The surface this minibinder covered was made mostly of loops, with a few stretches of strand, and it mixed oily and aromatic side chains with polar and charged ones. It belonged to a lipocalin-like domain-containing protein from Flavobacteriaceae.

The target's sequence was: MKNLILLFSIILSFNSCSQNEEEKNSDNSIVGTWKLIEVYSSDGGSNPQWKLVENGYIYTFKIDGTFTSNRFSECSIGKFELNNSNLTLRFDCNGFTTGIESPEGTFIENFNKKNNEIILKPTYLNCIEGCGNKFQKIKN

The 94-residue binder started as: GELIVKVYYGGKGYRLRIPEDLSPEKRLKIIKRQIKLQDPIMSDREIEALAKAIEQQLSEFLKTGKLTPAEGIEASLKQKGKEKEITMRVRLPN

Co-folded model of the target and the binder:
Amino acid sequence: MKNLILLFSIILSFNSCSQNEEEKNSDNSIVGTWKLIEVYSSDGGSNPQWKLVENGYIYTFKIDGTFTSNRFSECSIGKFELNNSNLTLRFDCNGFTTGIESPEGTFIENFNKKNNEIILKPTYLNCIEGCGNKFQKIKN
Amino acid sequence: GELIVKVYYGGKGYRLRIPEDLSPEKRLKIIKRQIKLQDPIMSDREIEALAKAIEQQLSEFLKTGKLTPAEGIEASLKQKGKEKEITMRVRLPN
Repeated sequence: MKNLILLFSIILSFNSCSQNEEEKNSDNSIVGTWKLIEVYSSDGGSNPQWKLVENGYIYTFKIDGTFTSNRFSECSIGKFELNNSNLTLRFDCNGFTTGIESPEGTFIENFNKKNNEIILKPTYLNCIEGCGNKFQKIKN
Repeated sequence: GELIVKVYYGGKGYRLRIPEDLSPEKRLKIIKRQIKLQDPIMSDREIEALAKAIEQQLSEFLKTGKLTPAEGIEASLKQKGKEKEITMRVRLPN
């Protein structure tokens, strides 16, 4: 009985820490490996369109809320959160920045998923003709 | 402070945010990264060439307060209060 009460007290303390798990990504639909296949780009003038990318970079999102990517050679690891249509990517390398994102190392994407494709639109960029990165799922 | 730099190259536009207090080498690195973010399909060799042209213009501007015409580069400054916005149209030799 006393051991059960102690275990219950530990569970209650863990339950207080468990409220922070609300910040953990609960949307398993992003879990997997995704390859950049198209970018929204102009090819001269004012006619932007989706263009194929050869050898696109990847993101791998894991159930534990971590991710990996080869988008940047200086930093390949981090943690993510998906809230509504905002995907937050926090790269975990000391001092890593591109100079445009805020806070440094944190990239917020507008997220849209349709079937086995996602479109990430950088909120940290003010692209003159619009930006979009389309990814295809290549592994679960 | 920061410079806002709009670059038109190859029929595409790029918007850069460049801290004024960087060395030329660090500035070049930031320029390359921001172009790559906005145009992931541009080759690293082409990014290097474009970024060097931009950095050279910015270095001269930061030293002299003036944008100097160069072969294949047209640049202008628009200043509104503290905000400095430079527009560049760049053609690189092939």

All the structures and binding effects here came from computation, with nothing measured at the bench. Each variant was built on, and compared with, the best design up to that point, which we'll call the template.

The first variant paired Y14L, in the binder's second strand, with Q34Y, in its first helix. Y14 had only grazed the target's I128, while Q34 had hydrogen-bonded to the backbone of target T98 and rested against I100. Together, the edits were expected to reduce affinity. L14 brushed target N126, and Y34 kept the contact with I100 but lost the hydrogen bond. Binder I30 also left T98. These losses may have outweighed new packing elsewhere, though neither edit could be blamed alone.

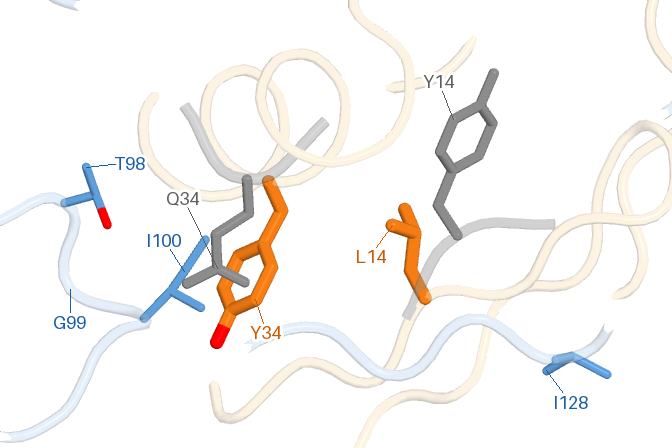
Q34Y and Y14L near target T98, G99, I100 and I128, with old side chains in gray, new ones in orange and target residues in blue. The close-ups each come from a single predicted structure, whose polar contacts are dashed; the description keeps to bonds found in a majority of the models.

I41K changed a binder loop residue that had lain against the target's V39 and V53. It was predicted to be tolerated, and the template stayed as it was. Lysine still touched V39, though no longer V53, and binder K12 lost its hydrogen bond to target S41. Lysine's hydrocarbon stem probably stood in for much of the isoleucine.

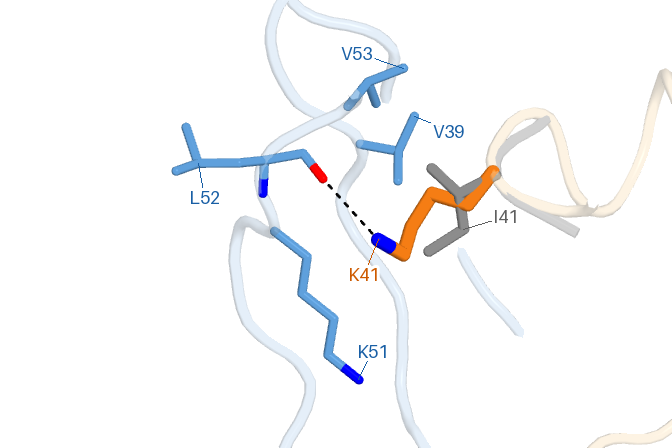
I41K beside target V39, K51, L52 and V53.

In the first helix, R33E replaced an arginine that had formed a salt bridge with target E74 and leaned on T98. This edit was expected to hurt. Glutamate still reached T98, but put a negative charge close to E74. Binder K29 took up a salt bridge with E74, apparently without making up for the repulsion.

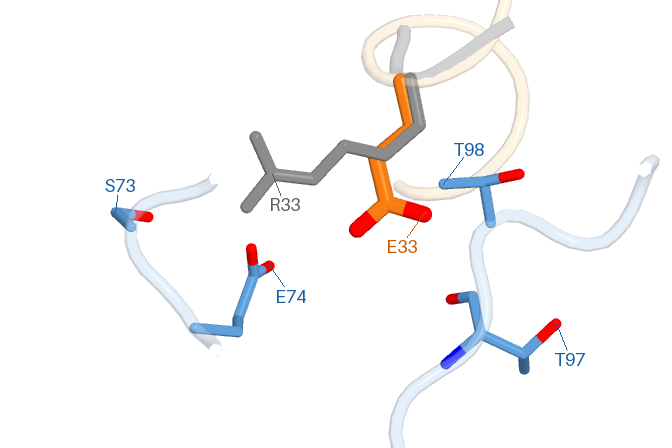
R33E with target S73, E74, T97 and T98.

Back in the loop, I41W put tryptophan where isoleucine had met target V39 and V53. It was predicted to be very damaging. The binder could no longer be placed reliably on the target, so there were no new contacts to read. Perhaps a site that accepted flexible lysine had no room for a rigid double ring.

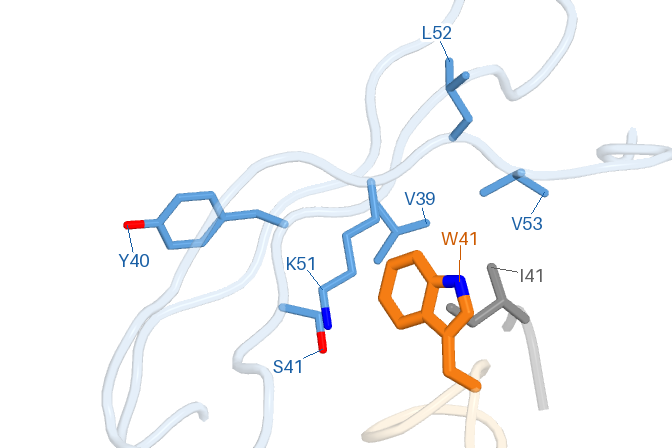
I41W among target V39, S41, K51 and V53.

The next variant combined R17H in the second strand with L37Q in the first helix. R17 had skimmed target G99 and I100, while L37 had nestled among F72, T98, Y124 and L125. The pair was expected to reduce affinity sharply, and no trustworthy bound arrangement emerged. A polar amide in that largely hydrophobic pocket was a plausible cause, although the histidine could have contributed.

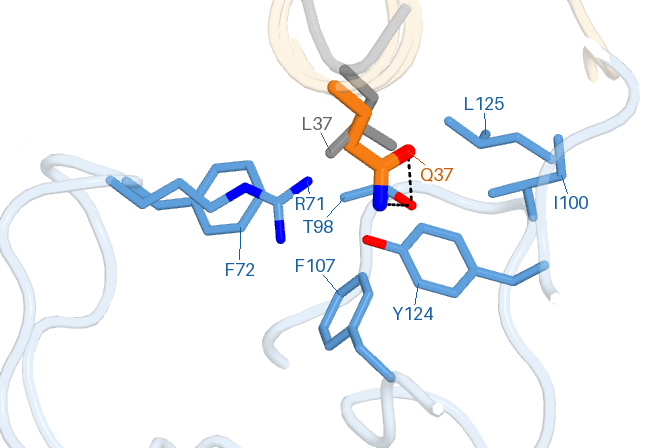
L37Q surrounded by target F72, T98, I100, Y124 and L125.

Y14L then appeared alongside I30R, in the first helix. The tyrosine had made only glancing contact with target I128, and the isoleucine had rested on T98. This combination was expected to enhance affinity, and both edits entered the template. L14 had no lasting target contact, but R30 stretched across T98 and G99. Binder R17 and L37 now pressed on target I100, and R33 lay closer against E74, although contacts with target S41 and V53 lapsed. A snugger fit along the target's T98 loop seemed the likely benefit, but the two edits' shares could not be separated.

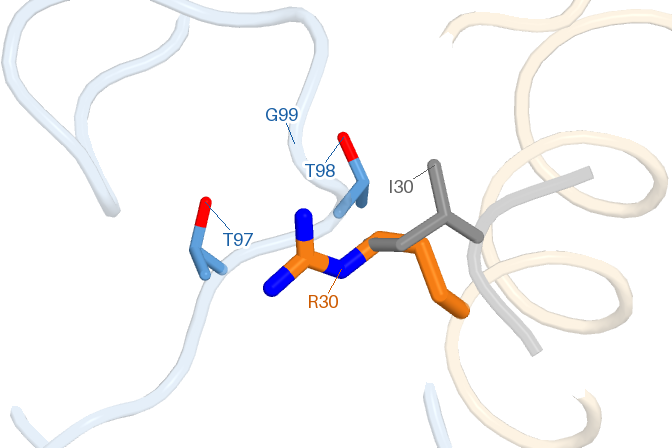
I30R next to target T97, T98 and G99.

R30H exchanged that new arginine, lying across target T98 and G99, for histidine. It was expected to hurt badly. Histidine held only G99, while binder Q34 lost its hydrogen bond to T98 and R17 slipped off target I100. The shorter, stiffer side chain may have unsettled its neighbors' grip on the loop.

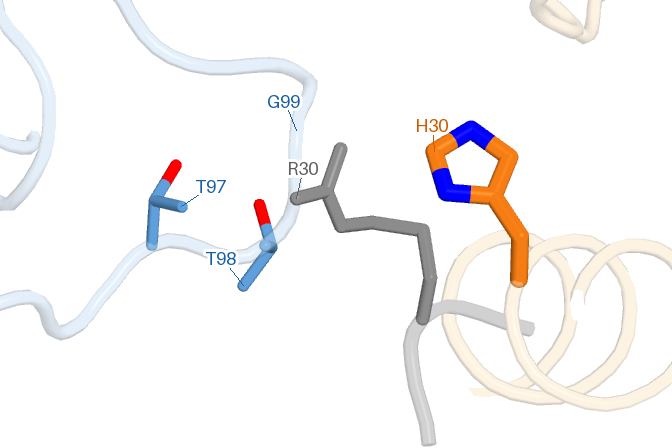
R30H facing target T97, T98 and G99.

In the second strand, G13L added a side chain where glycine had made no consistent contact with the target. The edit was predicted to be advantageous, and it was carried forward. Leucine made no consistent contact either, so the interface did not explain the gain. One possibility was that replacing a flexible glycine steadied the strand.

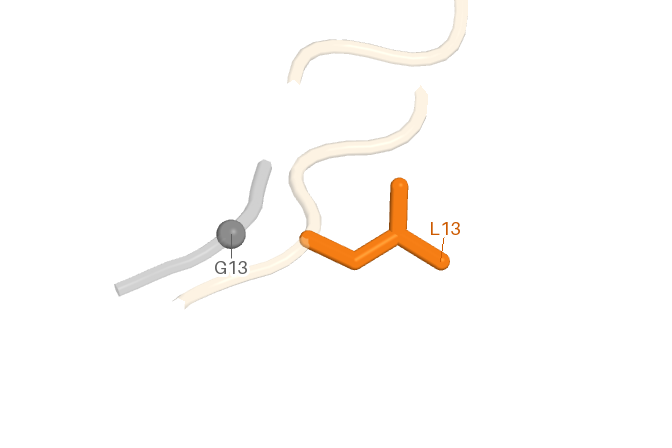
G13L in the binder, with no target residue near enough to draw.

R30Q put glutamine in place of the arginine that spanned target T98 and G99. Affinity was expected to fall. Glutamine kept T98 but let go of G99, suggesting that its flexible but shorter side chain reproduced only part of arginine's reach.

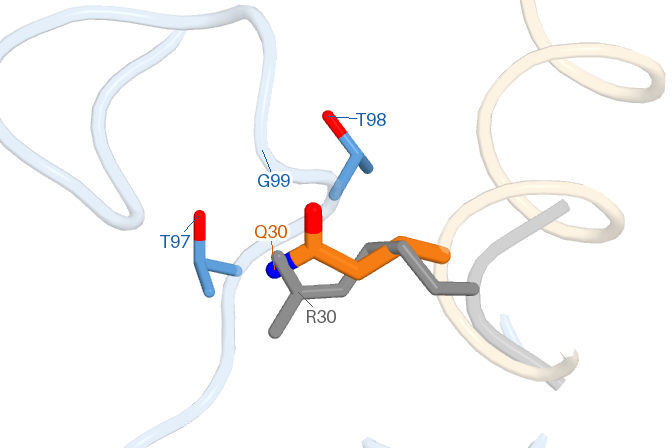
R30Q alongside target T97, T98 and G99.

One helical turn along, Q34T altered the glutamine that bonded to the target's T98 backbone and touched I100. A large reduction in affinity was expected. Threonine made no such bond and scarcely reached I100, and binder R17, R30 and L37 lost their respective contacts with target I100, T98 and Y124. It was probably too short for the job, and its branching near the backbone also tends to suit helices poorly.

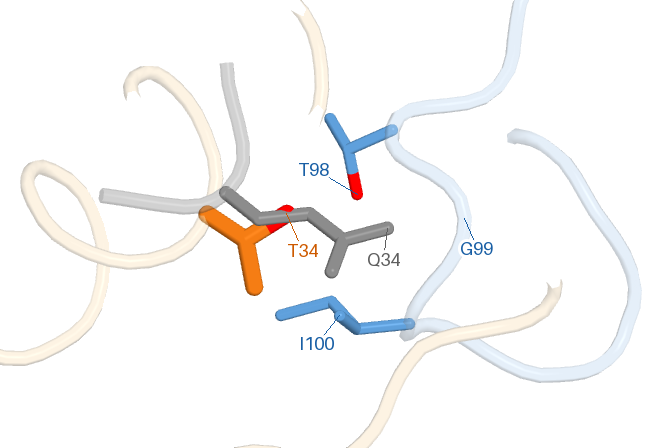
Q34T with target T98, G99 and I100.

G10K introduced lysine at a binder loop position with no stable partner on the target. This was expected to make little difference, and it was not kept. The lysine found no partner either, and presumably sat in solvent.

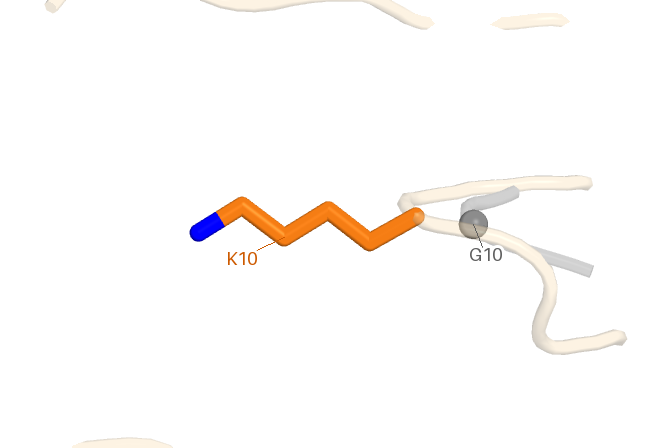
G10K in the binder, with no target residue within drawing range.

L37I swapped one isomer for another in the pocket where leucine now touched target F72, T98, I100, F107, Y124 and L125. The swap was expected to help, and it joined the template. Isoleucine retained all those neighbors except F107, so added contacts could not account for the gain. Its shape may simply have fitted the pocket more comfortably while keeping it hydrophobic.

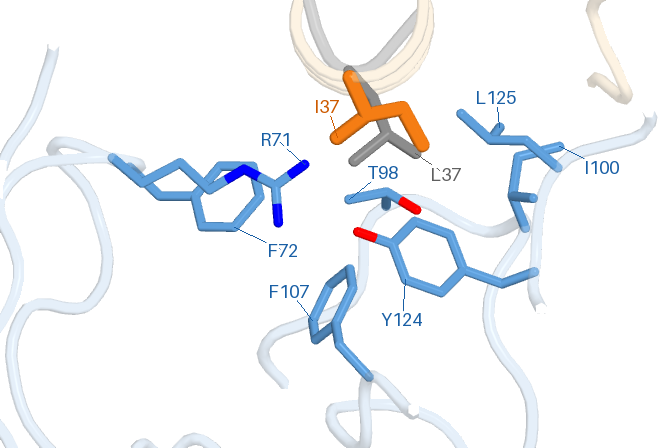
L37I among target F72, T98, I100, F107, Y124 and L125.

R30E reversed the charge of the binder residue resting on target T98 and G99. The change was predicted to be severely damaging, leaving no dependable model of the complex. Glutamate lacked arginine's length, and its negative charge may have been unwelcome on a helix that also faced target E74.

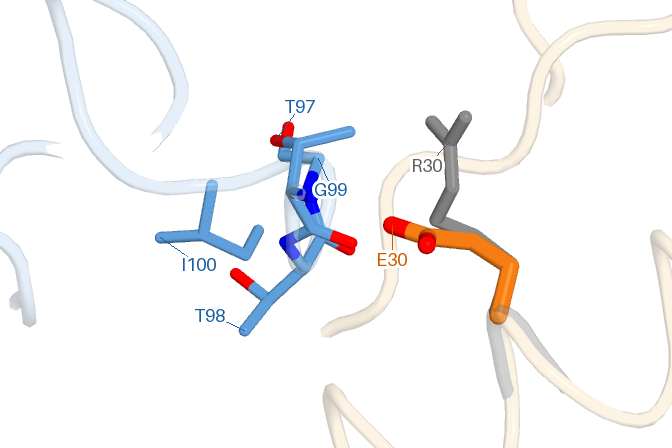
R30E, laid onto the earlier design's pose, near target T97, T98, G99 and I100.

Another variant joined the loop edit G11Y to R30T. G11 had made a backbone-to-backbone hydrogen bond with target G44, and R30 had covered T98 and G99. These edits were expected to hurt a great deal. Tyrosine lay against target D43 and G44 without the hydrogen bond, threonine hardly met T98, and binder R17 parted from I100. Both sites seemed to have loosened, so either edit could have been responsible.

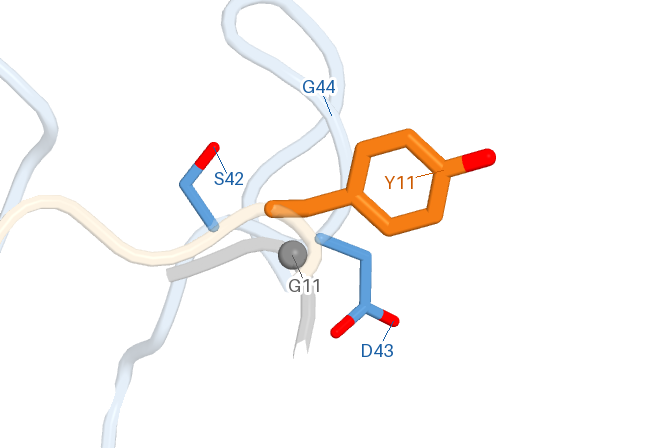
G11Y beside target S42, D43 and G44.

With R30N, asparagine took over from the arginine on target T98 and G99. Affinity was expected to drop steeply, and the binder's position became too uncertain to assign contacts. A short polar side chain probably could not span the gap to the target loop.

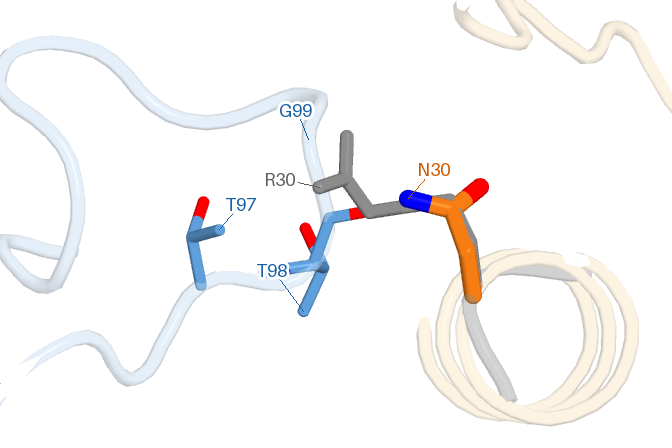
R30N, superimposed on the earlier design's pose, with target T97, T98 and G99.

P40L replaced a binder loop proline that had sat against target V39. It was predicted to be highly damaging. Leucine still touched V39, and binder R15 even gained contact with target N126, so the contacts offered no explanation. Proline's ring restricts the backbone, and it may have been holding this loop in a useful shape.

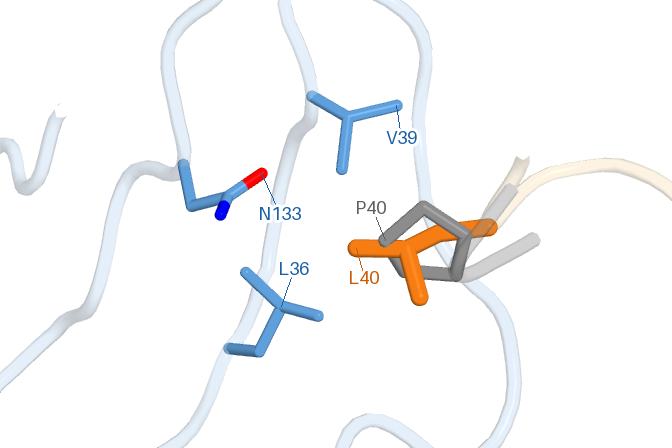
P40L near target L36, V39 and N133.

G11R placed arginine at the binder glycine whose backbone bonded to target G44. This was expected to reduce affinity. Arginine leaned on target D43 and G44, but the hydrogen bond disappeared, as it had with tyrosine. Glycine may have allowed a backbone bend or close approach that those larger residues could not.

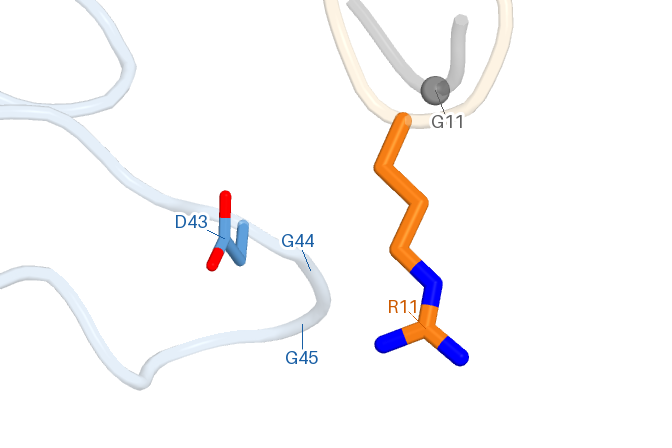
G11R next to target D43, G44 and G45.

The best design overall thus carried G13L, Y14L, I30R and L37I. It was predicted to bind far better than the starting design, with a confidently modelled interface.

Its sequence was: GELIVKVYYGGKLLRLRIPEDLSPEKRLKRIKRQIKIQDPIMSDREIEALAKAIEQQLSEFLKTGKLTPAEGIEASLKQKGKEKEITMRVRLPN

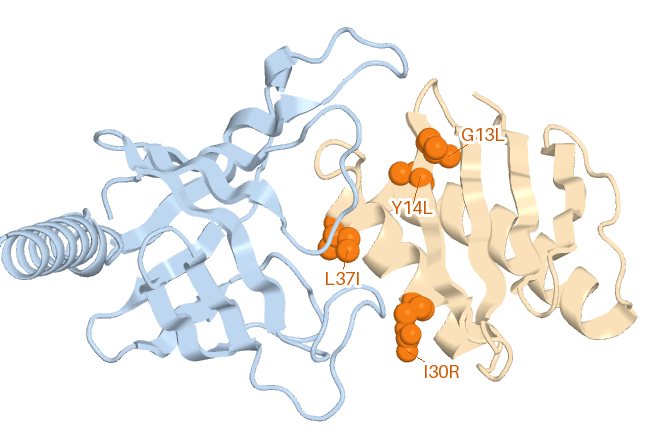
The whole final complex, with the target in pale blue, the binder in pale orange and side chains that differ from the start as orange spheres.

So what did this target want from a binder? The predictions favored a helix laid closely along the target's loop from F96 to I100. On that helix, they preferred a long arginine at position 30 to cover target T98 and G99, an arginine at 33 to pair with E74, and a glutamine at 34 to reach the T98 backbone. Binder position 37 did best with hydrophobic isoleucine in the pocket around target F72, Y124 and L125.

Beyond the helix, the predictions favored glycine at binder position 11 for its backbone bond to target G44, proline at 40 and isoleucine or lysine at 41 against target V39, and leucine over glycine at 13, away from direct contact. They weighed against shorter side chains at 30 and 34, negative charge at 30 or 33, bulky residues at 11, leucine at 40, tryptophan at 41 and, less certainly, a polar side chain at 37.